# Shaping a minibinder for a microsporidian SCF subunit

The surface this binder covers is mostly helical, a stretch of nonpolar side chains interspersed with asparagines, glutamates and lysines. It belongs to a subunit of the SCF E3 ubiquitin ligase complex from Microsporidia, and the binder, a 66-residue miniprotein, lays two helices across it. All structures and binding effects described here come from computation, not from experiments.

Target sequence: MQTTTVKIKTRDGDIFNIECKHAYKSILIKNVCTSTVCSYPIHIQLSSKVFKTISGYMQVDTSHLSEKYNPLEIRFKQYDLDFFNIYSDEHLLDICNGANYLDYPCLLELCCKLIAERIKYKTVEELREFVGMGRGMSPDEACEIEKEFGWMSSEE

Starting binder: SRAAERRRRQRVLRKMEKDHRMYQKIYRYMLKQDEEEGSEEVLRKAEFLNRITEQLLEMVRKLAAQ

This is the structural model for those sequences.
């Protein structure tokens, strides 16, 4: 009975068939699949590039986080850290935003740890760009924030 | 419509609150790295990240209140 899968449709329109045991690491997906009004395919607001990476990690993720885990005491195995070594900073940030959207706790913690390692050597300008890009925010919403407050464009 | 605009603003606010929790996790990992390395530069970057992400959340809260 390990052949049960869920169909996920990404923002790009691609269909992914993922085993439930892997897909349910995302609390968002789990809640949709167990709701009384679940319909397939499940639509998610992530690109296929991002979801392909996340679903790839789901297959090798052996973590077990308690509901009240302490993030700073989590020990990631070296293969978890190495899984993301090949990805650019931008792709890792996209994955982190995806984990945040999917409510995938283990991956979110791992991405935040890895991003912290990568951003400690960034310039202030690069940090502003990192925060200002606001993954998952519409262009209109980002523009409205910049118009109203202006802090993302030049304040140093 | 006003109702649709309010719903959109609330979705943005909830999204940004989730993003803020993500930024706080990153900030705490940077502080942990600073404790291990003793780098004044890492500490300054962590404090800068914390300041700008708190400012961003405050701006979004103000927009959602309009």
């Amino acid at each position: 009975m390990q052949t049960t899968t869920v169909k996920i449709k990404t923002r790009d329109g691609d269909i992914f068939n993922i085993e439930c045991k892997h897909a349910y690491k995302s609390i968002l997906i789990k809640n949709v699949c167990t709701s009384t009004v679940c319909s397939y395919p499940i639509h998610i607001q992530l690109s296929s590039k991002v979801f392909k990476t996340i679903s790839g990690y789901m297959q090798v993720d052996t973590s077990h986080l308690s509901e009240k885990y302490n993030p700073l005491e989590i020990r990631f195995k070296q293969y978890d850290l190495d899984f993301f070594n090949i990805y650019s900073d931008e792709h890792l940030l996209d994955i982190c935003n995806g984990a945040n959207y999917l409510d995938y706790p283990c991956l979110l913690e791992l991405c935040c740890k890895l991003i912290a390692e990568r951003i400690k050597y960034k310039t202030v300008e690069e940090l502003r760009e990192f925060v200002g890009m606001g993954r998952g925010m519409s262009p209109d919403e980002a523009c409205e924030i910049e118009k109203e407050f202006g802090w993302m464009s030049s304040e140093e | 419509s006003r109702a649709a605009e309010r719903r959109r603003r609330q979705r943005v606010l909830r999204k940004m609150e989730k993003d803020h929790r993500m930024y706080q996790k990153i900030y705490r990992y940077m502080l942990k790295q600073d404790e291990e390395e003793g780098s004044e530069e890492v500490l300054r970057k962590a404090e800068f990240l914390n300041r700008i992400t708190e400012q961003l959340l405050e701006m979004v809260r103000k927009l959602a209140a309009q």

In the starting model, the binder's first helix runs past target residues N100, C112 and A116, while its second reaches from target K120 past V131 to F149. Each step edits the parent sequence, meaning the best design so far, and is compared with it.

Step 1. V12R and Y23M change the first helix, where V12 has no stable partner and Y23 rests against target F130. Predicted affinity falls. The variant cannot be placed reliably on the target, so there are no new contacts to interpret. Losing the aromatic ring is one possible cause, but the added arginine could also be responsible.

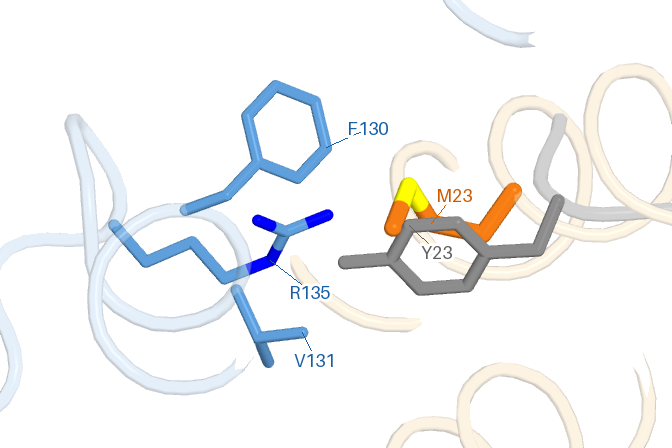
Y23M beside target F130, V131 and R135, with the old side chain in gray, the new one in orange and target residues in blue. Dashes in these pictures mark polar contacts in a single prediction; some don't hold up in repeat predictions, and the text doesn't count them.

Step 2. D19S shortens an aspartate that hydrogen-bonds to target N100, and Y23V replaces the ring lying on target F130. The pair is predicted to bind far worse, and again the binding geometry is uncertain. Both new side chains may be too short to reach the old partners, though their effects cannot be separated.

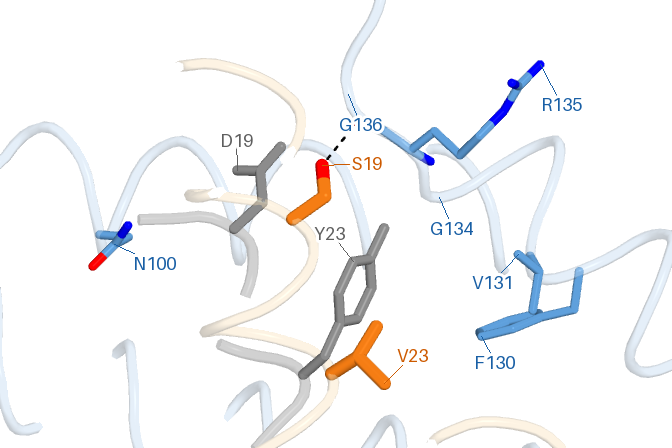
D19S and Y23V with target N100, F130, V131 and R135.

Step 3. Two methionines change together: M22I, at a position touching target C96, N100 and L108, and M59Q, at one touching target W151. This variant comes out behind in the prediction. I22 keeps target C96 and N100 but loses L108, Q59 only grazes target F149, and binder K18 and D19 each lose a hydrogen bond to target N100. Poorer nonpolar packing at either site could account for the result.

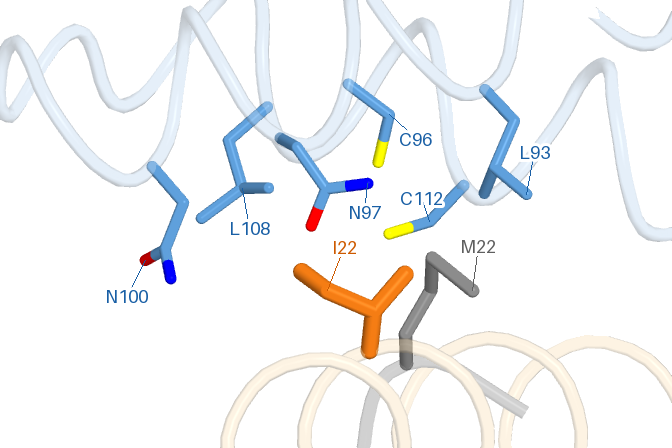
M22I among target L93, C96, N97, N100, L108 and C112.

Step 4. V12H puts a histidine in place of a valine that has no lasting contact with the target. Predicted binding is about the same, and the starting design remains the parent sequence. H12 just brushes target E141, which suggests a peripheral position with room for a larger side chain.

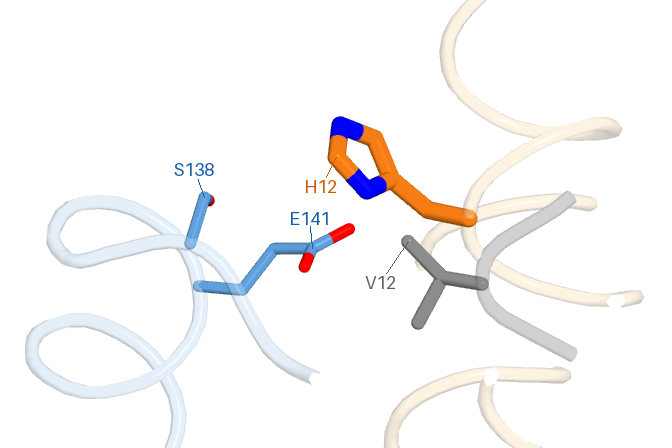
V12H near target S138 and E141.

Step 5. Near the end of the second helix, L63W enlarges a leucine that sits against target E148 and F149. Predicted affinity rises, and the edit joins the parent sequence. The tryptophan keeps target F149 and now reaches E144 and I145, while binder Q66 gains a hydrogen bond to target E148. The broad indole ring probably covers this part of the target helix more fully than leucine can.

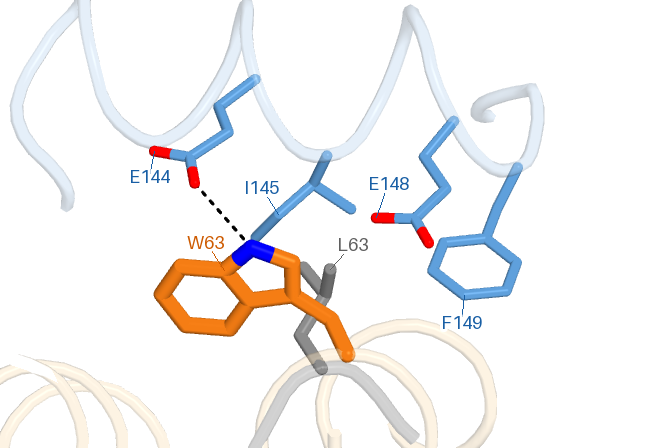
L63W with target E144, I145, E148 and F149.

Step 6. L49Q swaps a second-helix leucine, in contact with target F130, for a polar residue of similar size. The edit is predicted to weaken binding greatly. Q49 makes only glancing contact with target I119 and L127. An amide in these greasy surroundings likely gives up its hydrogen bonds to water without finding replacements.

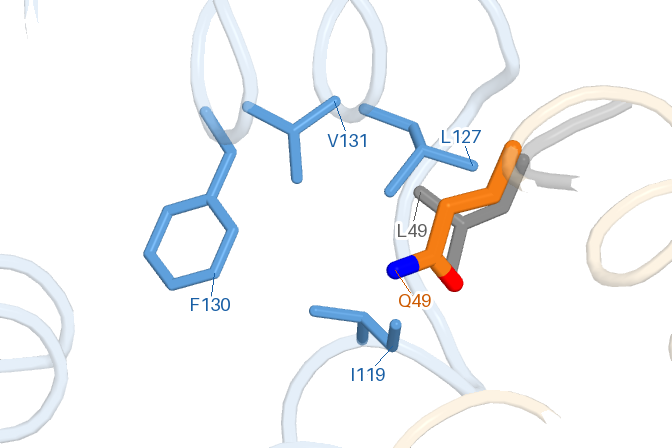
L49Q among target I119, L127, F130 and V131.

Step 7. K18H alters a first-helix lysine that lies along target N100 and forms hydrogen bonds with it, including to its backbone. The variant is predicted to bind worse. H18 hardly reaches target N100, and those bonds are gone. A short, rigid ring seems unable to match the reach of lysine's flexible chain.

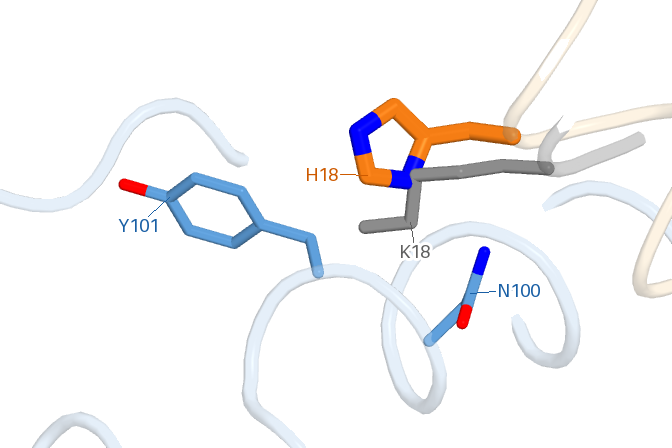
K18H beside target N100 and Y101.

Step 8. M22L replaces a methionine that, in the current parent sequence, leans on target C96. Predicted affinity falls. L22 touches target L93 and N97 as well as C96, so its contacts alone do not explain the loss. Since isoleucine here was also part of an unfavorable variant, the site may prefer an unbranched, adaptable side chain.

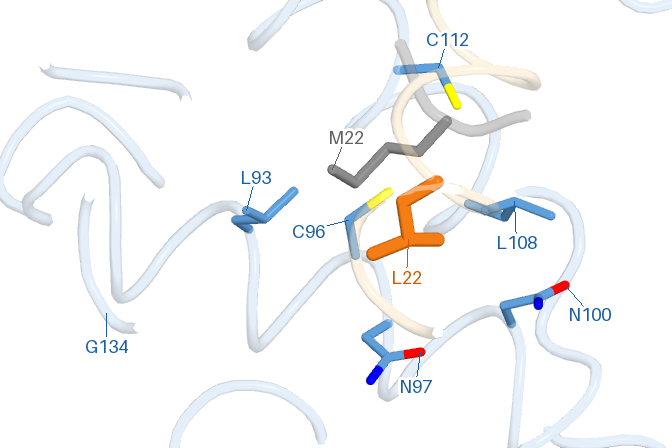
M22L with target L93, C96, N97, N100 and L108.

Step 9. D19N neutralizes an aspartate now only loosely associated with target N97, N100 and the G134 to G136 loop. Alongside it, Y23E replaces a tyrosine that touches target F130 and hydrogen-bonds to the backbone of target V131. The combination comes out behind in the prediction. N19 stays at the fringe, and E23 finds no stable partner. A carboxylate is plausibly a poor substitute for a ring beside nonpolar residues.

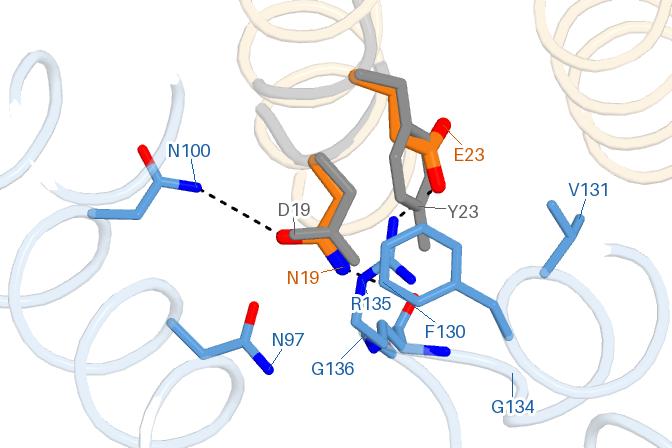
D19N and Y23E with target N97, N100, F130, V131 and R135.

Step 10. D19N now appears alone, changing the same lightly engaged aspartate near target N100 and R135. Predicted affinity is essentially unchanged, and the edit is not kept. The asparagine makes similarly faint contacts, so the charge appears dispensable. This points to Y23E as the likely cause of the loss in step 9.

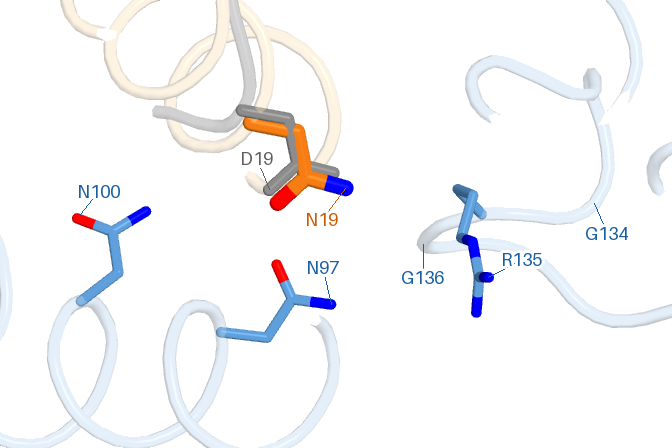
D19N near target N97, N100, G134, R135 and G136.

Step 11. Q33L exchanges a first-helix glutamine lying against target A116 and E117 for leucine. This is predicted to strengthen binding, so the parent sequence now carries both L33 and W63. The leucine has the same neighbors as before. The benefit probably comes from a better chemical match, since it can cover the alanine's methyl group and the glutamate's carbon stem without burying an amide.

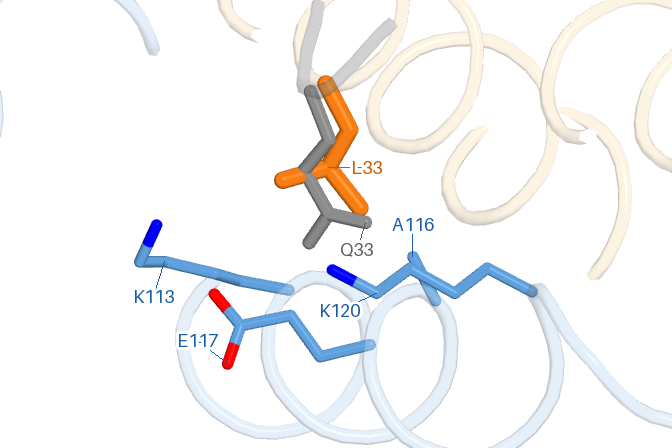
Q33L with target K113, A116, E117 and K120.

Step 12. K45A and F48A trim two large residues on the second helix. K45 touches target L127 and hydrogen-bonds to the backbone of target K122, while F48 covers target V124, L127 and R128. The variant comes out ahead in the prediction, and both edits are carried forward. A45 settles against target K120, A48 only skims target V124 and L127, and binder E41 gains contact with target Y121. Alanine favors helices and might let this one seat more comfortably, but the contacts offer no clear explanation, and neither edit can be credited alone.

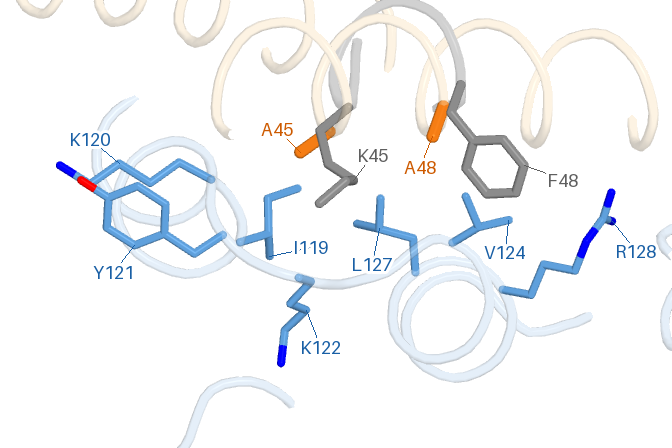
K45A and F48A with target K120, Y121, K122, V124, L127 and R128.

Step 13. M59W introduces a tryptophan where methionine meets target I145, F149 and W151. Predicted binding holds about level, so methionine stays. W59 keeps target I145 and F149 and adds M133, G150 and S153, but gives up W151. The larger ring may simply trade one useful patch for another.

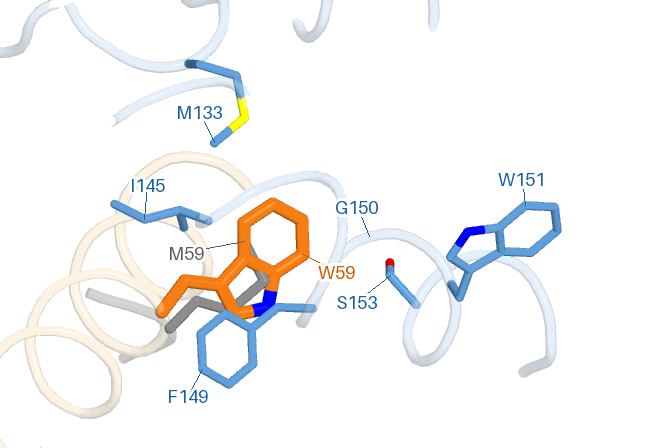
M59W among target M133, I145, F149, G150, W151 and S153.

Step 14. Q55N shortens a residue in faint contact with target R128, W151 and E155, while L56Q replaces a leucine resting on target M133 and W151. The prediction shows little difference, and neither edit is kept. N55 has no consistent partner. Q56 still touches target M133 and hydrogen-bonds to the backbone of target G132, which may offset the lost nonpolar contact. The glutamine in step 6 found no such partner.

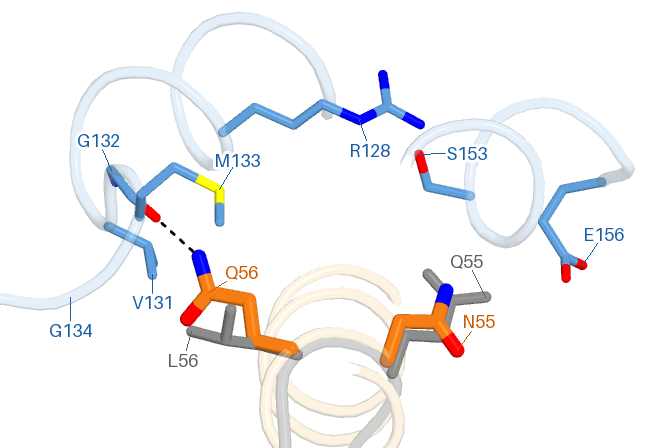
L56Q and Q55N with target R128, V131, G132 and M133.

Step 15. L33N places a short amide where leucine covers target A116 and E117, and E41V replaces a glutamate touching target Y121. Together they are predicted to weaken binding. N33 loses steady contact, V41 touches target K120 and Y121, and farther away binder K18 lets go of target N100. Given step 11, losing the leucine is a reasonable suspect, although the pairing leaves that unproven.

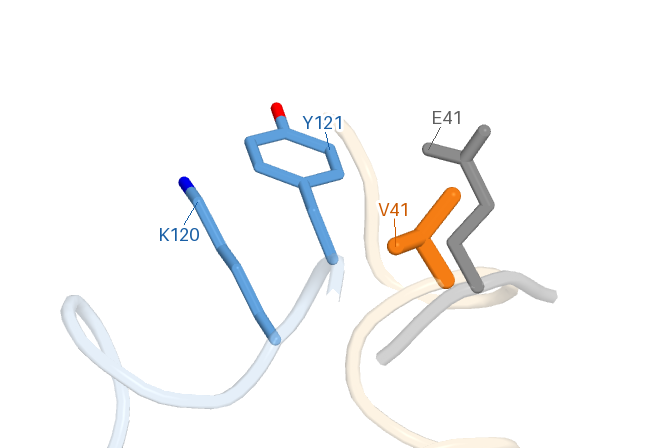
E41V near target K120 and Y121, with the old binder overlaid on the new pose.

Step 16. I26G removes a first-helix side chain nestled among target C112, I115 and A116. Predicted affinity falls sharply. Glycine retains only a trace of contact with target C112, and binder K18 again loses its hydrogen bonds to target N100. The edit probably leaves a cavity in the interface, and glycine's flexibility may also loosen the helix.

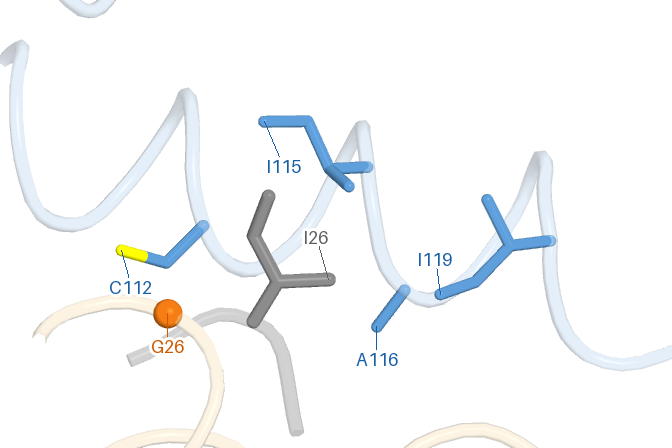
I26G with target C112, I115, A116 and I119.

Step 17. V12I adds a carbon to a valine that, in the current parent sequence, contacts target M137 and E141. The variant is predicted to bind about equally well and is set aside. I12 stays against target E141 but no longer rests on M137, so extra bulk seems to offer little at this edge.

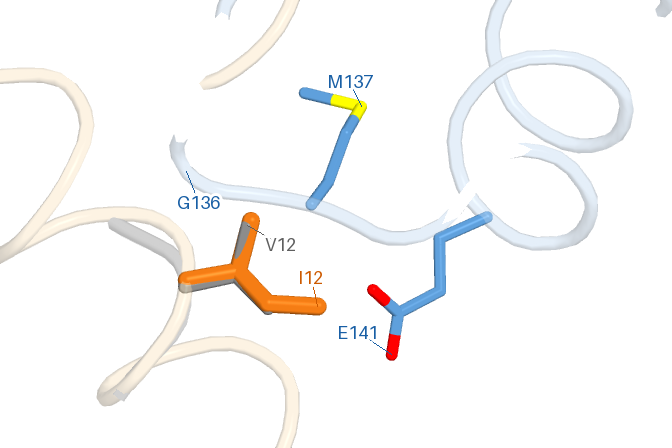
V12I beside target G136, M137 and E141.

Step 18. V12T gives that same valine, next to target M137 and E141, a hydroxyl in place of a methyl group. Predicted affinity stays about where it is, leaving the parent sequence unchanged. T12 preserves both contacts and adds a hydrogen bond to target E141. Such a bond may be worth little at an edge where water can do the same job.

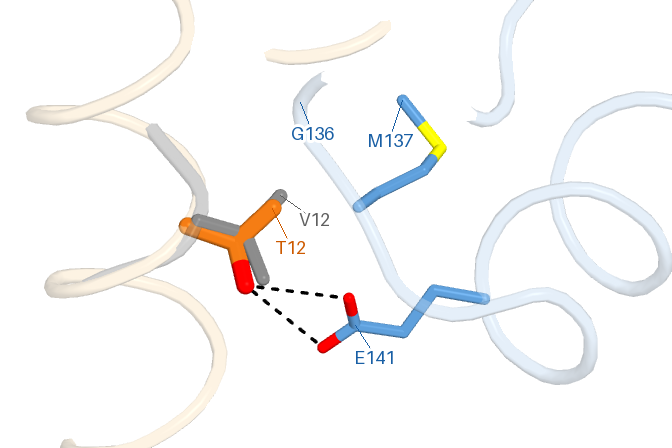
V12T beside target G136, M137 and E141.

The best design in the series is the one from step 12. It carries Q33L, K45A, F48A and L63W and is predicted to bind far better than the starting binder, with a confidently modelled interface.

Final binder: SRAAERRRRQRVLRKMEKDHRMYQKIYRYMLKLDEEEGSEEVLRAAEALNRITEQLLEMVRKWAAQ

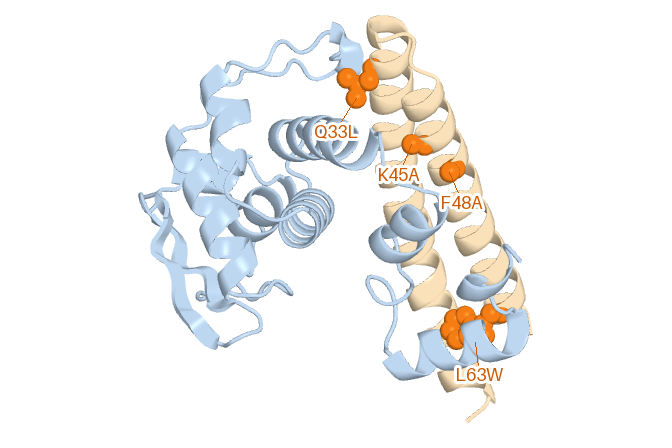
The whole final complex, with the target in pale blue, the binder in pale orange and side chains that differ from the start as orange spheres.

For this target, the predictions favor a nonpolar center: binder I26 against target C112, I115 and A116, and binder L49 near target I119. Around it, they favor leucine at binder position 33, over target A116 and E117, and tryptophan at position 63, across target E144, I145 and F149. Near target C96 and N100, the long, flexible binder residues M22 and K18 do better than the alternatives tried. Binder Y23 also looks worth keeping, although it was only ever changed alongside another residue.

Bulk is not favored everywhere. Alanines at binder positions 45 and 48 come out ahead as a pair, and tryptophan at 59 brings no clear predicted gain. Binder positions 12, 19, 55 and 56 tolerate some substitutions, including polar ones. What the predictions most discourage is stripping the side chain from position 26 or making position 49 polar, followed by giving up the ring at 23, the lysine's reach at 18 or the unbranched chain at 22.